A lone cysteine, set in a loop among aromatic side chains, is the landmark of this site on the putative carboxymethylenebutenolidase of Synechocystis sp. The binder is an antibody Fv. Every structure and binding effect described here is a computational prediction, not a measurement.

Target: MTVDIKTTLVTIPNQNLQIAGYLAEPVAVGQYPVVIVIQEIFGVNSHIRDVTERVAKEGYVAIAPAIYQRQAPGFEEGYTPEGIEAGRKLKDQTSSAEILSDLEATIAYAQTLPNVKPEEVGLIGFCFGGWIVYLGASLPTVKATASFYGAGIPHWAPGTAEPPITYTDKIQGTLYAFFGLEDTSIPMADTEQIEQALTKYQVNHKIFRYPGADHGFFCDQRASYNAEAAADAWQKVKQLFQTELK

Starting Fv: VH: QVQLVQSGAEVKKPGSSVKVSCKASGGTFRSYAISWVRQAPGQGLEWMGGIIPIFGTANYAQKFQGRVTITADKSTSTAYMELSSLRSEDTAVYYCARDKYDFWSGYRGMDVWGQGTTVTVSS VL: QSVLTQPPSASGTPGQRVTISCSGSSSNIGSDTVNWYQQLPGTAPKLLIYSNNQRPSGVPDRFSGSKSGTSASLAISGLQSEDEADYYCAAWDDSLSGPVFGGGIKLTVL

This is the structural model for those sequences.
Amino acid sequence: MTVDIKTTLVTIPNQNLQIAGYLAEPVAVGQYPVVIVIQEIFGVNSHIRDVTERVAKEGYVAIAPAIYQRQAPGFEEGYTPEGIEAGRKLKDQTSSAEILSDLEATIAYAQTLPNVKPEEVGLIGFCFGGWIVYLGASLPTVKATASFYGAGIPHWAPGTAEPPITYTDKIQGTLYAFFGLEDTSIPMADTEQIEQALTKYQVNHKIFRYPGADHGFFCDQRASYNAEAAADAWQKVKQLFQTELK
Amino acid sequence: QVQLVQSGAEVKKPGSSVKVSCKASGGTFRSYAISWVRQAPGQGLEWMGGIIPIFGTANYAQKFQGRVTITADKSTSTAYMELSSLRSEDTAVYYCARDKYDFWSGYRGMDVWGQGTTVTVSS
Amino acid sequence: QSVLTQPPSASGTPGQRVTISCSGSSSNIGSDTVNWYQQLPGTAPKLLIYSNNQRPSGVPDRFSGSKSGTSASLAISGLQSEDEADYYCAAWDDSLSGPVFGGGIKLTVL
Repeated sequence: MTVDIKTTLVTIPNQNLQIAGYLAEPVAVGQYPVVIVIQEIFGVNSHIRDVTERVAKEGYVAIAPAIYQRQAPGFEEGYTPEGIEAGRKLKDQTSSAEILSDLEATIAYAQTLPNVKPEEVGLIGFCFGGWIVYLGASLPTVKATASFYGAGIPHWAPGTAEPPITYTDKIQGTLYAFFGLEDTSIPMADTEQIEQALTKYQVNHKIFRYPGADHGFFCDQRASYNAEAAADAWQKVKQLFQTELK
Repeated sequence: QVQLVQSGAEVKKPGSSVKVSCKASGGTFRSYAISWVRQAPGQGLEWMGGIIPIFGTANYAQKFQGRVTITADKSTSTAYMELSSLRSEDTAVYYCARDKYDFWSGYRGMDVWGQGTTVTVSS
Repeated sequence: QSVLTQPPSASGTPGQRVTISCSGSSSNIGSDTVNWYQQLPGTAPKLLIYSNNQRPSGVPDRFSGSKSGTSASLAISGLQSEDEADYYCAAWDDSLSGPVFGGGIKLTVL
């Protein structure tokens, strides 16, 4: 049963940086867990705003911070060749340390909101956001993480940073990872390395692999949209957050 | 293993059109991108245009804008290139190639090529 | 004229190392990846190098690629007579929103 929501453009302070954020929250008076929604390479665009609203309709305070605030304030692109090129280049200019700092600042900002339960933090992210939320799952306050088609988790990081897989031993919450079997950006071996790492460090986890699904299968604004996989994955996300965020 | 098989050679008169087909076999039509590249006798490779797989839309080189139409039929795993208002300088071998643009790592080039289709334009 | 510039020819003897160059601009090689294609006489082009320096399966490790600034190079070590072919560089061009090719270089093995 979904709830009525309201949406707000907010500013998330992180020291001298003012991070743009998209906030969606239940209208009804209450205390709700927070879920941070992390963009693809395209900024906080219409798809990410839609997901943020969908999460809020399930009874959460949902917030999407602009990951590219340092590189390109206000960056938002659609799924065009130009958008892909610009977004991919901005991804390569990010910093793992700054991403973690901005996630912490977003959590801290959410905890100032009167309708947020402290210590009830979830993450959900897509593509680049799937990579980011895997890294962000290492933060001790994160209880639930939904990582969608996160490329490069075993072997890529911007600059000289270590890839997110090297942070697996710090994950204390539950992590669900979602992959399409036809996703050429994420070889099967990468998904197996991720599963092995999560098992080795005894992280509570599930890996969902979808036959016939490609990169971006959850986004109904992309040609890669797979309605069956997206519907099943959404049910798994709802279960994860209902179980782990009280 | 994916293979691209093109339609056979064509002899055409100036002012007419040609439509070349490119059928993918040995794989599934899911993340399908086909680019078209031509090579006039004794000349280099020239990109004409292609379908960008993420969006299903065609992008064309400026030189061919207005004369070339590139389409795809997902049900038959076949791409088509139609070139109109043919001139003698359009005499060339026309290749289709599977083209890859990866969201994550960027442009990865044309990894599978068709055998080529010779189009001769003469009166 | 081709967007990327290559010398028209190069030569070498069996066993030598040969380097084939390609020059572009900030809108292509300077901002994106380089691919190399080999075309044997009478055949379709074949992808030899992608993403600057990666080899597809089946391409021998004596072929290697690199780039620096707006220029790229293909190196062939242990040159063999079957390496006699035309070689094309290619790159994505941001301003054209598509791939661009060099004019090709004919490699002769003496």

Numbering is sequential along each chain, not by an antibody scheme. Binder residues carry VH or VL; all others are the target's.

At the outset, VH Trp104 of CDR-H3 nestles among Phe128, Ala151 and Trp156, with VH Phe103 against His215. CDR-H2 covers Pro81 and Ile84 at the start of a helix, and VL aspartates pair with Arg88 and Lys89 farther along it.

## Candidate 1: VH 30 and 55

The predicted effect of serine in place of VH Arg30 and tryptophan in place of VH Phe55 is detrimental. The arginine forms a salt bridge with Glu182, and the phenylalanine rests on Tyr79, Thr80, Pro81 and Ile84. The mutant cannot be placed reliably on the target. An indole may be too bulky here, but the two mutations cannot be separated.

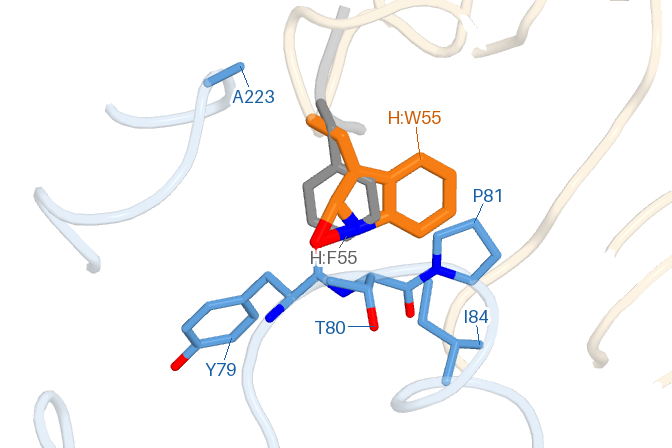
Tryptophan in place of VH Phe55 near Tyr79, Pro81 and Ile84, with the old side chain gray, the new one orange and target residues blue. Throughout, dashed lines are the polar contacts of just the one model drawn; the description keeps to bonds found in a majority of the models.

## Candidate 2: VH 30 and 108, VL 51

With serine in place of both VH Arg30 and VH Arg108, and aspartate in place of VL Ser51, the modelled interface binds much as the starting one does. VH Ser30 trades the Glu182 salt bridge for a hydrogen bond to Asp214, perhaps an even exchange. The other new residues make no lasting contact, and the starting Fv remains the current lead.

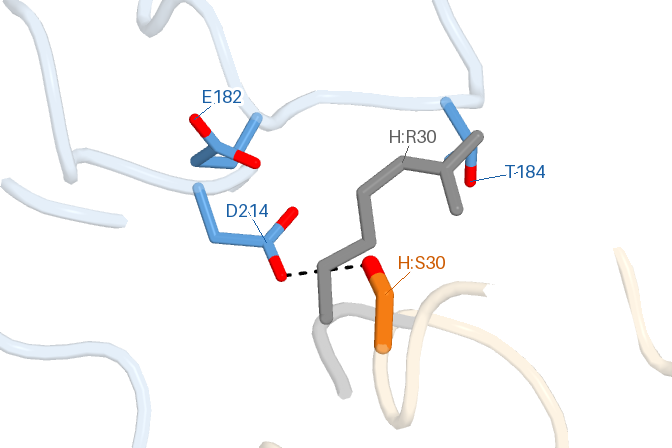
Serine in place of VH Arg30 near Glu182 and Asp214, with the old binder laid onto the new pose.

## Candidate 3: VH 30 and 54

With serine in place of VH Arg30 and methionine in place of VH Ile54, predicted binding is enhanced. The serine again finds Asp214. Whereas the isoleucine leans on Ile84, the methionine lies against His215 and forms main-chain hydrogen bonds with Ala223 and Ser224. Fastening CDR-H2 to this loop plausibly helps, and this candidate becomes the current lead.

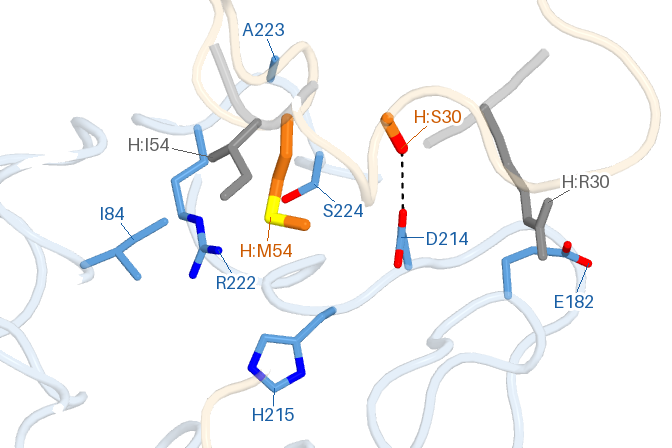
Methionine in place of VH Ile54 and serine in place of VH Arg30, with Ile84, Asp214, His215 and Ser224.

## Candidate 4: VH 54 and 103

With isoleucine in place of VH Met54 and tyrosine in place of VH Phe103, computed affinity holds steady. The isoleucine returns to Ile84 and gives up the main-chain pairing. The tyrosine keeps His215 but exchanges Ile41 and Cys127 for Phe42 and Arg222, hydrogen bonding to the latter. A gain may be offsetting a loss; neither mutation is kept.

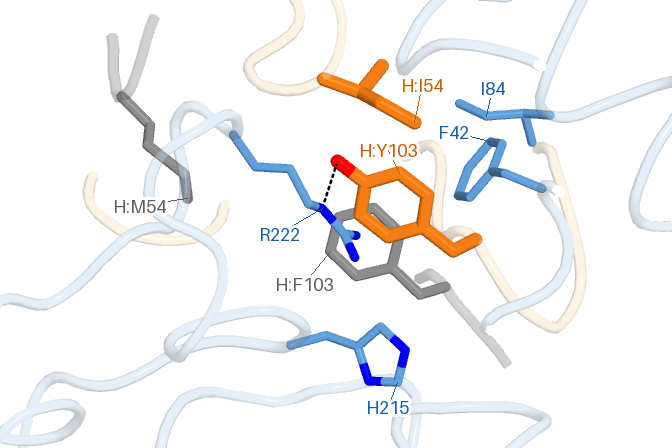
Tyrosine in place of VH Phe103 and isoleucine in place of VH Met54 near Phe42, Ile84, His215 and Arg222, with the old binder superposed.

## Candidate 5: VH 54 and 100

Isoleucine in place of VH Met54, with serine in place of VH Lys100, leaves predicted affinity diminished against the current lead. This time the main-chain pairing survives, but VH 54 loses His215. Neither residue at VH 100 holds the target, yet nearby CDR-H3 contacts with Ile84 and Ile41 disappear, so the lysine may support the loop's shape.

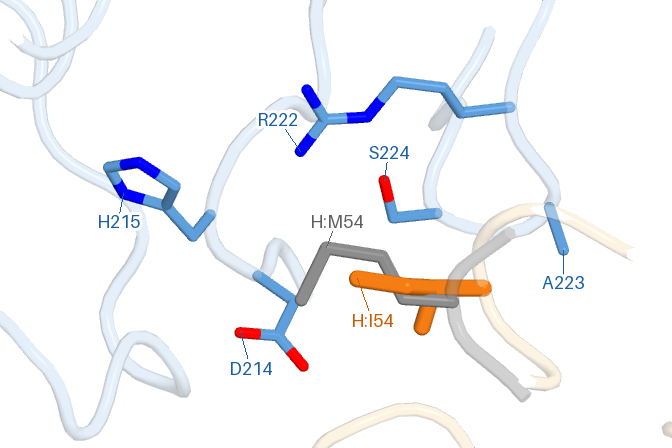
Isoleucine in place of VH Met54, beside His215, Ala223 and Ser224.

## Candidate 6: VH 54, VL 51

With isoleucine in place of VH Met54 and aspartate in place of VL Ser51, modelled binding strength is lower than for the current lead. No dependable pose emerges. Losing the methionine's hold on His215 could contribute, but there are no new contacts to check that against.

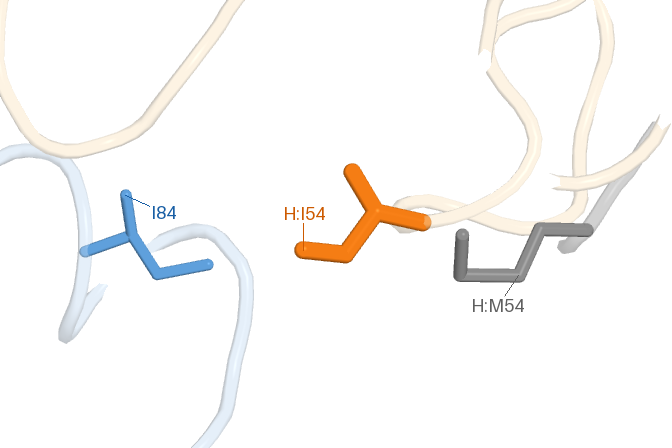
Isoleucine in place of VH Met54 near Ile84, with the old binder superposed.

## Candidate 7: VH 33, 54, 103 and 108, VL 51

Here we have tyrosine in place of VH Ala33, isoleucine in place of both VH Met54 and VH Phe103, serine in place of VH Arg108, and aspartate in place of VL Ser51. The predicted effect is strongly favorable, and all five pass into the current lead.

VH Tyr33 reaches Pro81, which the alanine does not, and aromatic rings generally sit well on proline. VH Ile54 meets Asp214 and Ser224 and retains a main-chain bond to the latter. VH Ile103 rests on Ile84, leaving Ile41, Cys127 and His215. The other two mutations have no steady partner. The proline contact is an attractive explanation, but nothing isolates it.

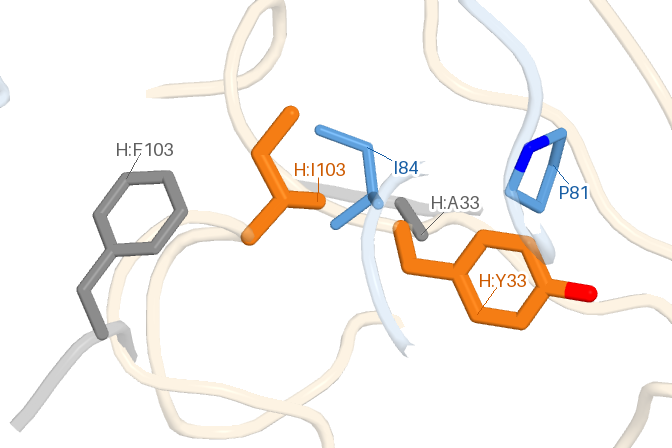
Isoleucine in place of VH Phe103 and tyrosine in place of VH Ala33 near Pro81 and Ile84, with the old binder superposed.

## Candidate 8: VH 101 and 103, VL 99

With threonine in place of VH Tyr101, phenylalanine in place of VH Ile103 and valine in place of VL Pro99, the modelled interface probably binds worse. The phenylalanine adds Cys127 and His215 to the Ile84 contact, but neighboring VH Asp102 loses its hydrogen bond to Ser185, which may outweigh the gain. The other two positions stay out of steady contact.

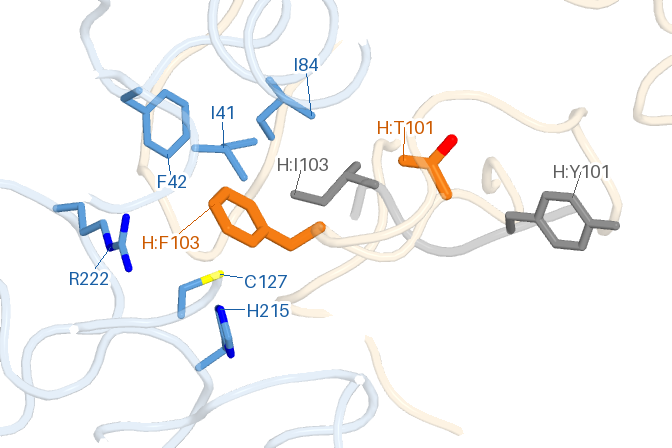
Phenylalanine in place of VH Ile103 and threonine in place of VH Tyr101, with Ile84, Cys127 and His215.

## Candidate 9: VH 27 and 103, VL 99

With tyrosine in place of VH Gly27, phenylalanine in place of VH Ile103 and valine in place of VL Pro99, binding is expected to be greatly reduced. The ring reaches Cys127, Ser185 and His215 but gives up Ile84, which hardly explains so large a drop. The other positions do not engage the target, though replacing glycine and proline could disturb loop conformations.

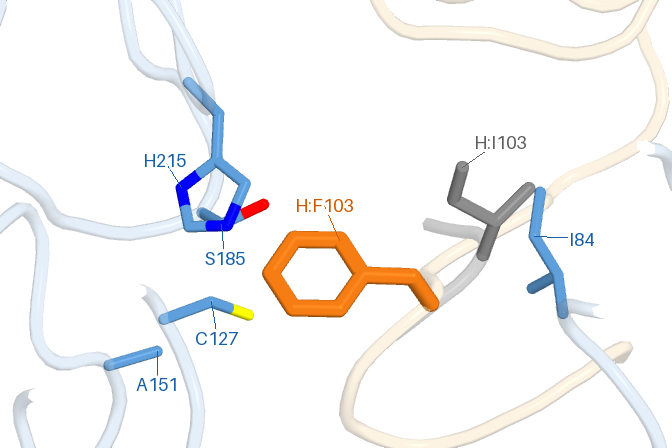
Phenylalanine in place of VH Ile103, with Ile84, Cys127, Ser185 and His215.

## Candidate 10: VH 35 and 103, VL 99

With asparagine in place of VH Ser35, methionine in place of VH Ile103 and valine in place of VL Pro99, predicted affinity falls. Only the methionine touches the target, at Ile84 as before. Meanwhile VH Ile52 slips off Pro81, and VH Ile54 loses its packing against Asp214 and Ser224. New CDR-H2 hydrogen bonds to Thr80 and Glu82 apparently do not compensate.

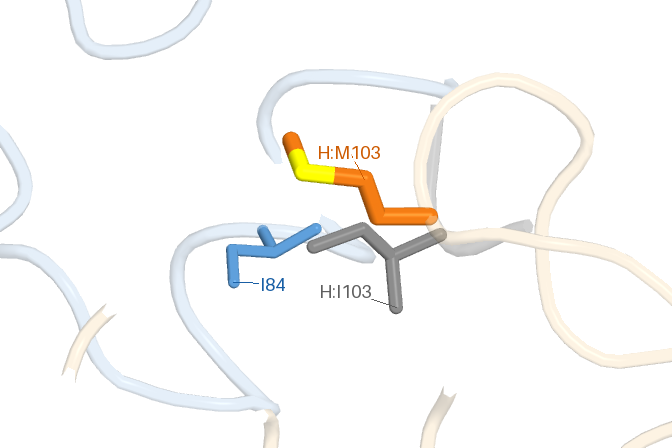
Methionine in place of VH Ile103, beside Ile84.

## Candidate 11: VH 55, 57 and 59

Tyrosine in place of VH Phe55, with methionine in place of both VH Thr57 and VH Asn59, leaves computed affinity sharply diminished. The phenylalanine sits among Phe42, Tyr79, Ile84 and Arg222, whereas the tyrosine meets only Ala223. VH Met57 lacks the threonine's hydrogen bond to the Tyr79 backbone. The pose shifts, and both methionines lie on Pro81 while VH Tyr33 and VH Ile52 lose it. This surface seems to have little room for added bulk.

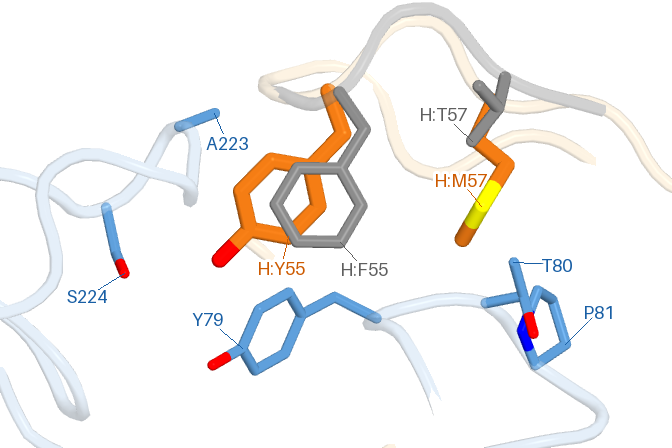
Tyrosine in place of VH Phe55 and methionine in place of VH Thr57 near Tyr79, Pro81 and Ala223, with the old binder superposed.

## Candidate 12: VH 35, 101 and 103, VL 99

With asparagine in place of VH Ser35, threonine in place of VH Tyr101, and tyrosine in place of both VH Ile103 and VL Pro99, predicted binding strength is higher than for the current lead. VH Tyr103 keeps Ile84, adds Ile41 and His215, and hydrogen bonds to the histidine. A ring with a polar tip plausibly suits this partly polar recess, although the other three mutations may act indirectly, without steady target contact. All four are carried forward.

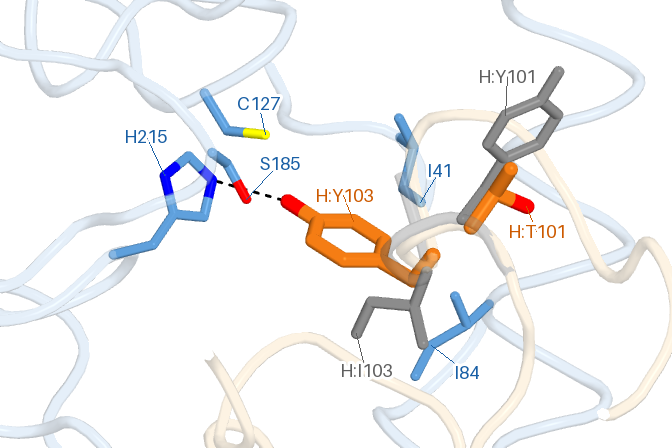
Tyrosine in place of VH Ile103 and threonine in place of VH Tyr101, with Ile41, Ile84 and His215.

## Candidate 13: VH 103, VL 31

The predicted effect of glutamine in place of both VH Tyr103 and VL Ser31 is severely detrimental. VH Gln103 retains only Ile84, losing Ile41 and both interactions with His215. VL 31 merely grazes Lys89 either way, so the missing phenol ring is the likelier cause.

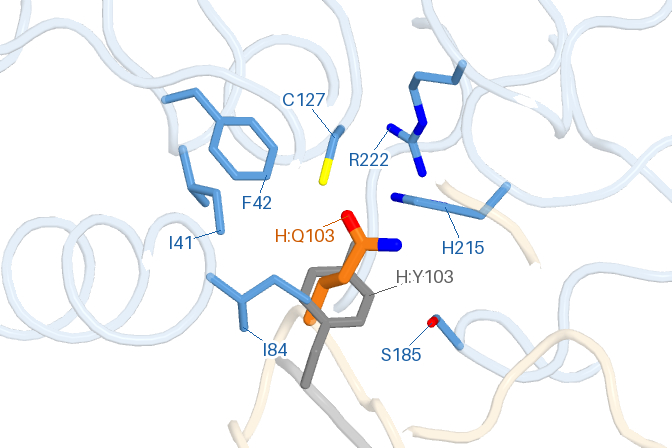
Glutamine in place of VH Tyr103, with Ile41, Ile84 and His215.

## Candidate 14: VH 54 and 107, VL 31

With threonine in place of VH Ile54, asparagine in place of VH Tyr107 and isoleucine in place of VL Ser31, the modelled interface binds far worse. The threonine gains a hydrogen bond to Asp214 but lets go of Ser224. VH Tyr107 lies on Glu85 and bonds to the Pro81 backbone, whereas the shorter asparagine only brushes that helix. VL 31 stays marginal, so either VH mutation, or both, may be responsible.

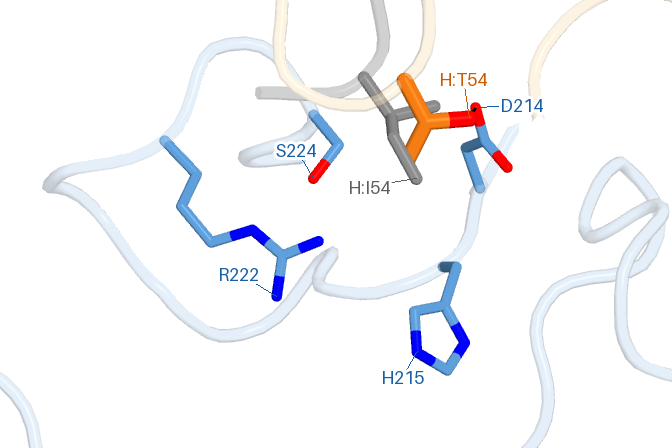
Threonine in place of VH Ile54, with Asp214, His215 and Ser224.

## What the target asks of a binder

Candidate 12 is the best overall, with predicted binding far stronger than the starting Fv's.

Final Fv: VH: QVQLVQSGAEVKKPGSSVKVSCKASGGTFSSYYINWVRQAPGQGLEWMGGIIPIFGTANYAQKFQGRVTITADKSTSTAYMELSSLRSEDTAVYYCARDKTDYWSGYSGMDVWGQGTTVTVSS VL: QSVLTQPPSASGTPGQRVTISCSGSSSNIGSDTVNWYQQLPGTAPKLLIYDNNQRPSGVPDRFSGSKSGTSASLAISGLQSEDEADYYCAAWDDSLSGYVFGGGIKLTVL

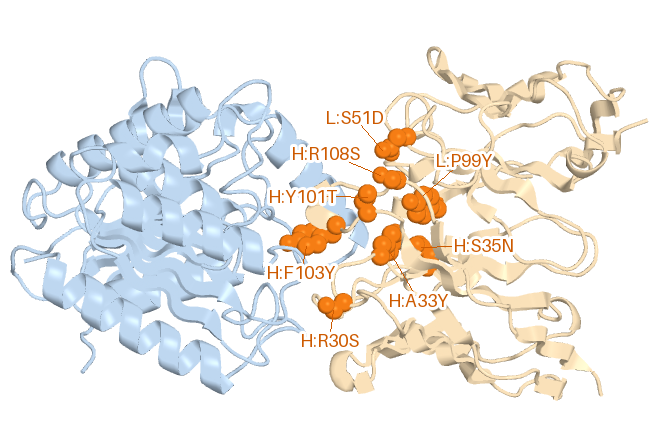
The final complex, with the target pale blue, the binder pale orange and side chains that differ from the start as orange spheres.

The predictions favor an aromatic CDR-H3 tip. VH Trp104, never varied, lies against Cys127, Phe128 and Trp156, while tyrosine at VH 103 spans Ile41, Ile84 and His215. Isoleucine also serves there, and tyrosine brings no net gain in candidate 4, so context matters.

Along the helix, the favored designs place VH Tyr33 on Pro81, VH Phe55 on Ile84 and VH Tyr107 on Glu85, with VL Asp32 and VL Asp94 countering Lys89. They also keep a hydrophobic residue at VH 54 with its backbone paired to Ser224, and small polar groups at VH Ser30 and VH Asp102 for Asp214 and Ser185.

The predictions argue against enlarging VH 55, 57 and 59 together, and against smaller polar replacements at VH 54, 103 and 107. Valine at VL 99 appears only in candidates predicted to be weaker, or probably so. Each of these warnings comes from combined mutations, so none is settled for a single residue.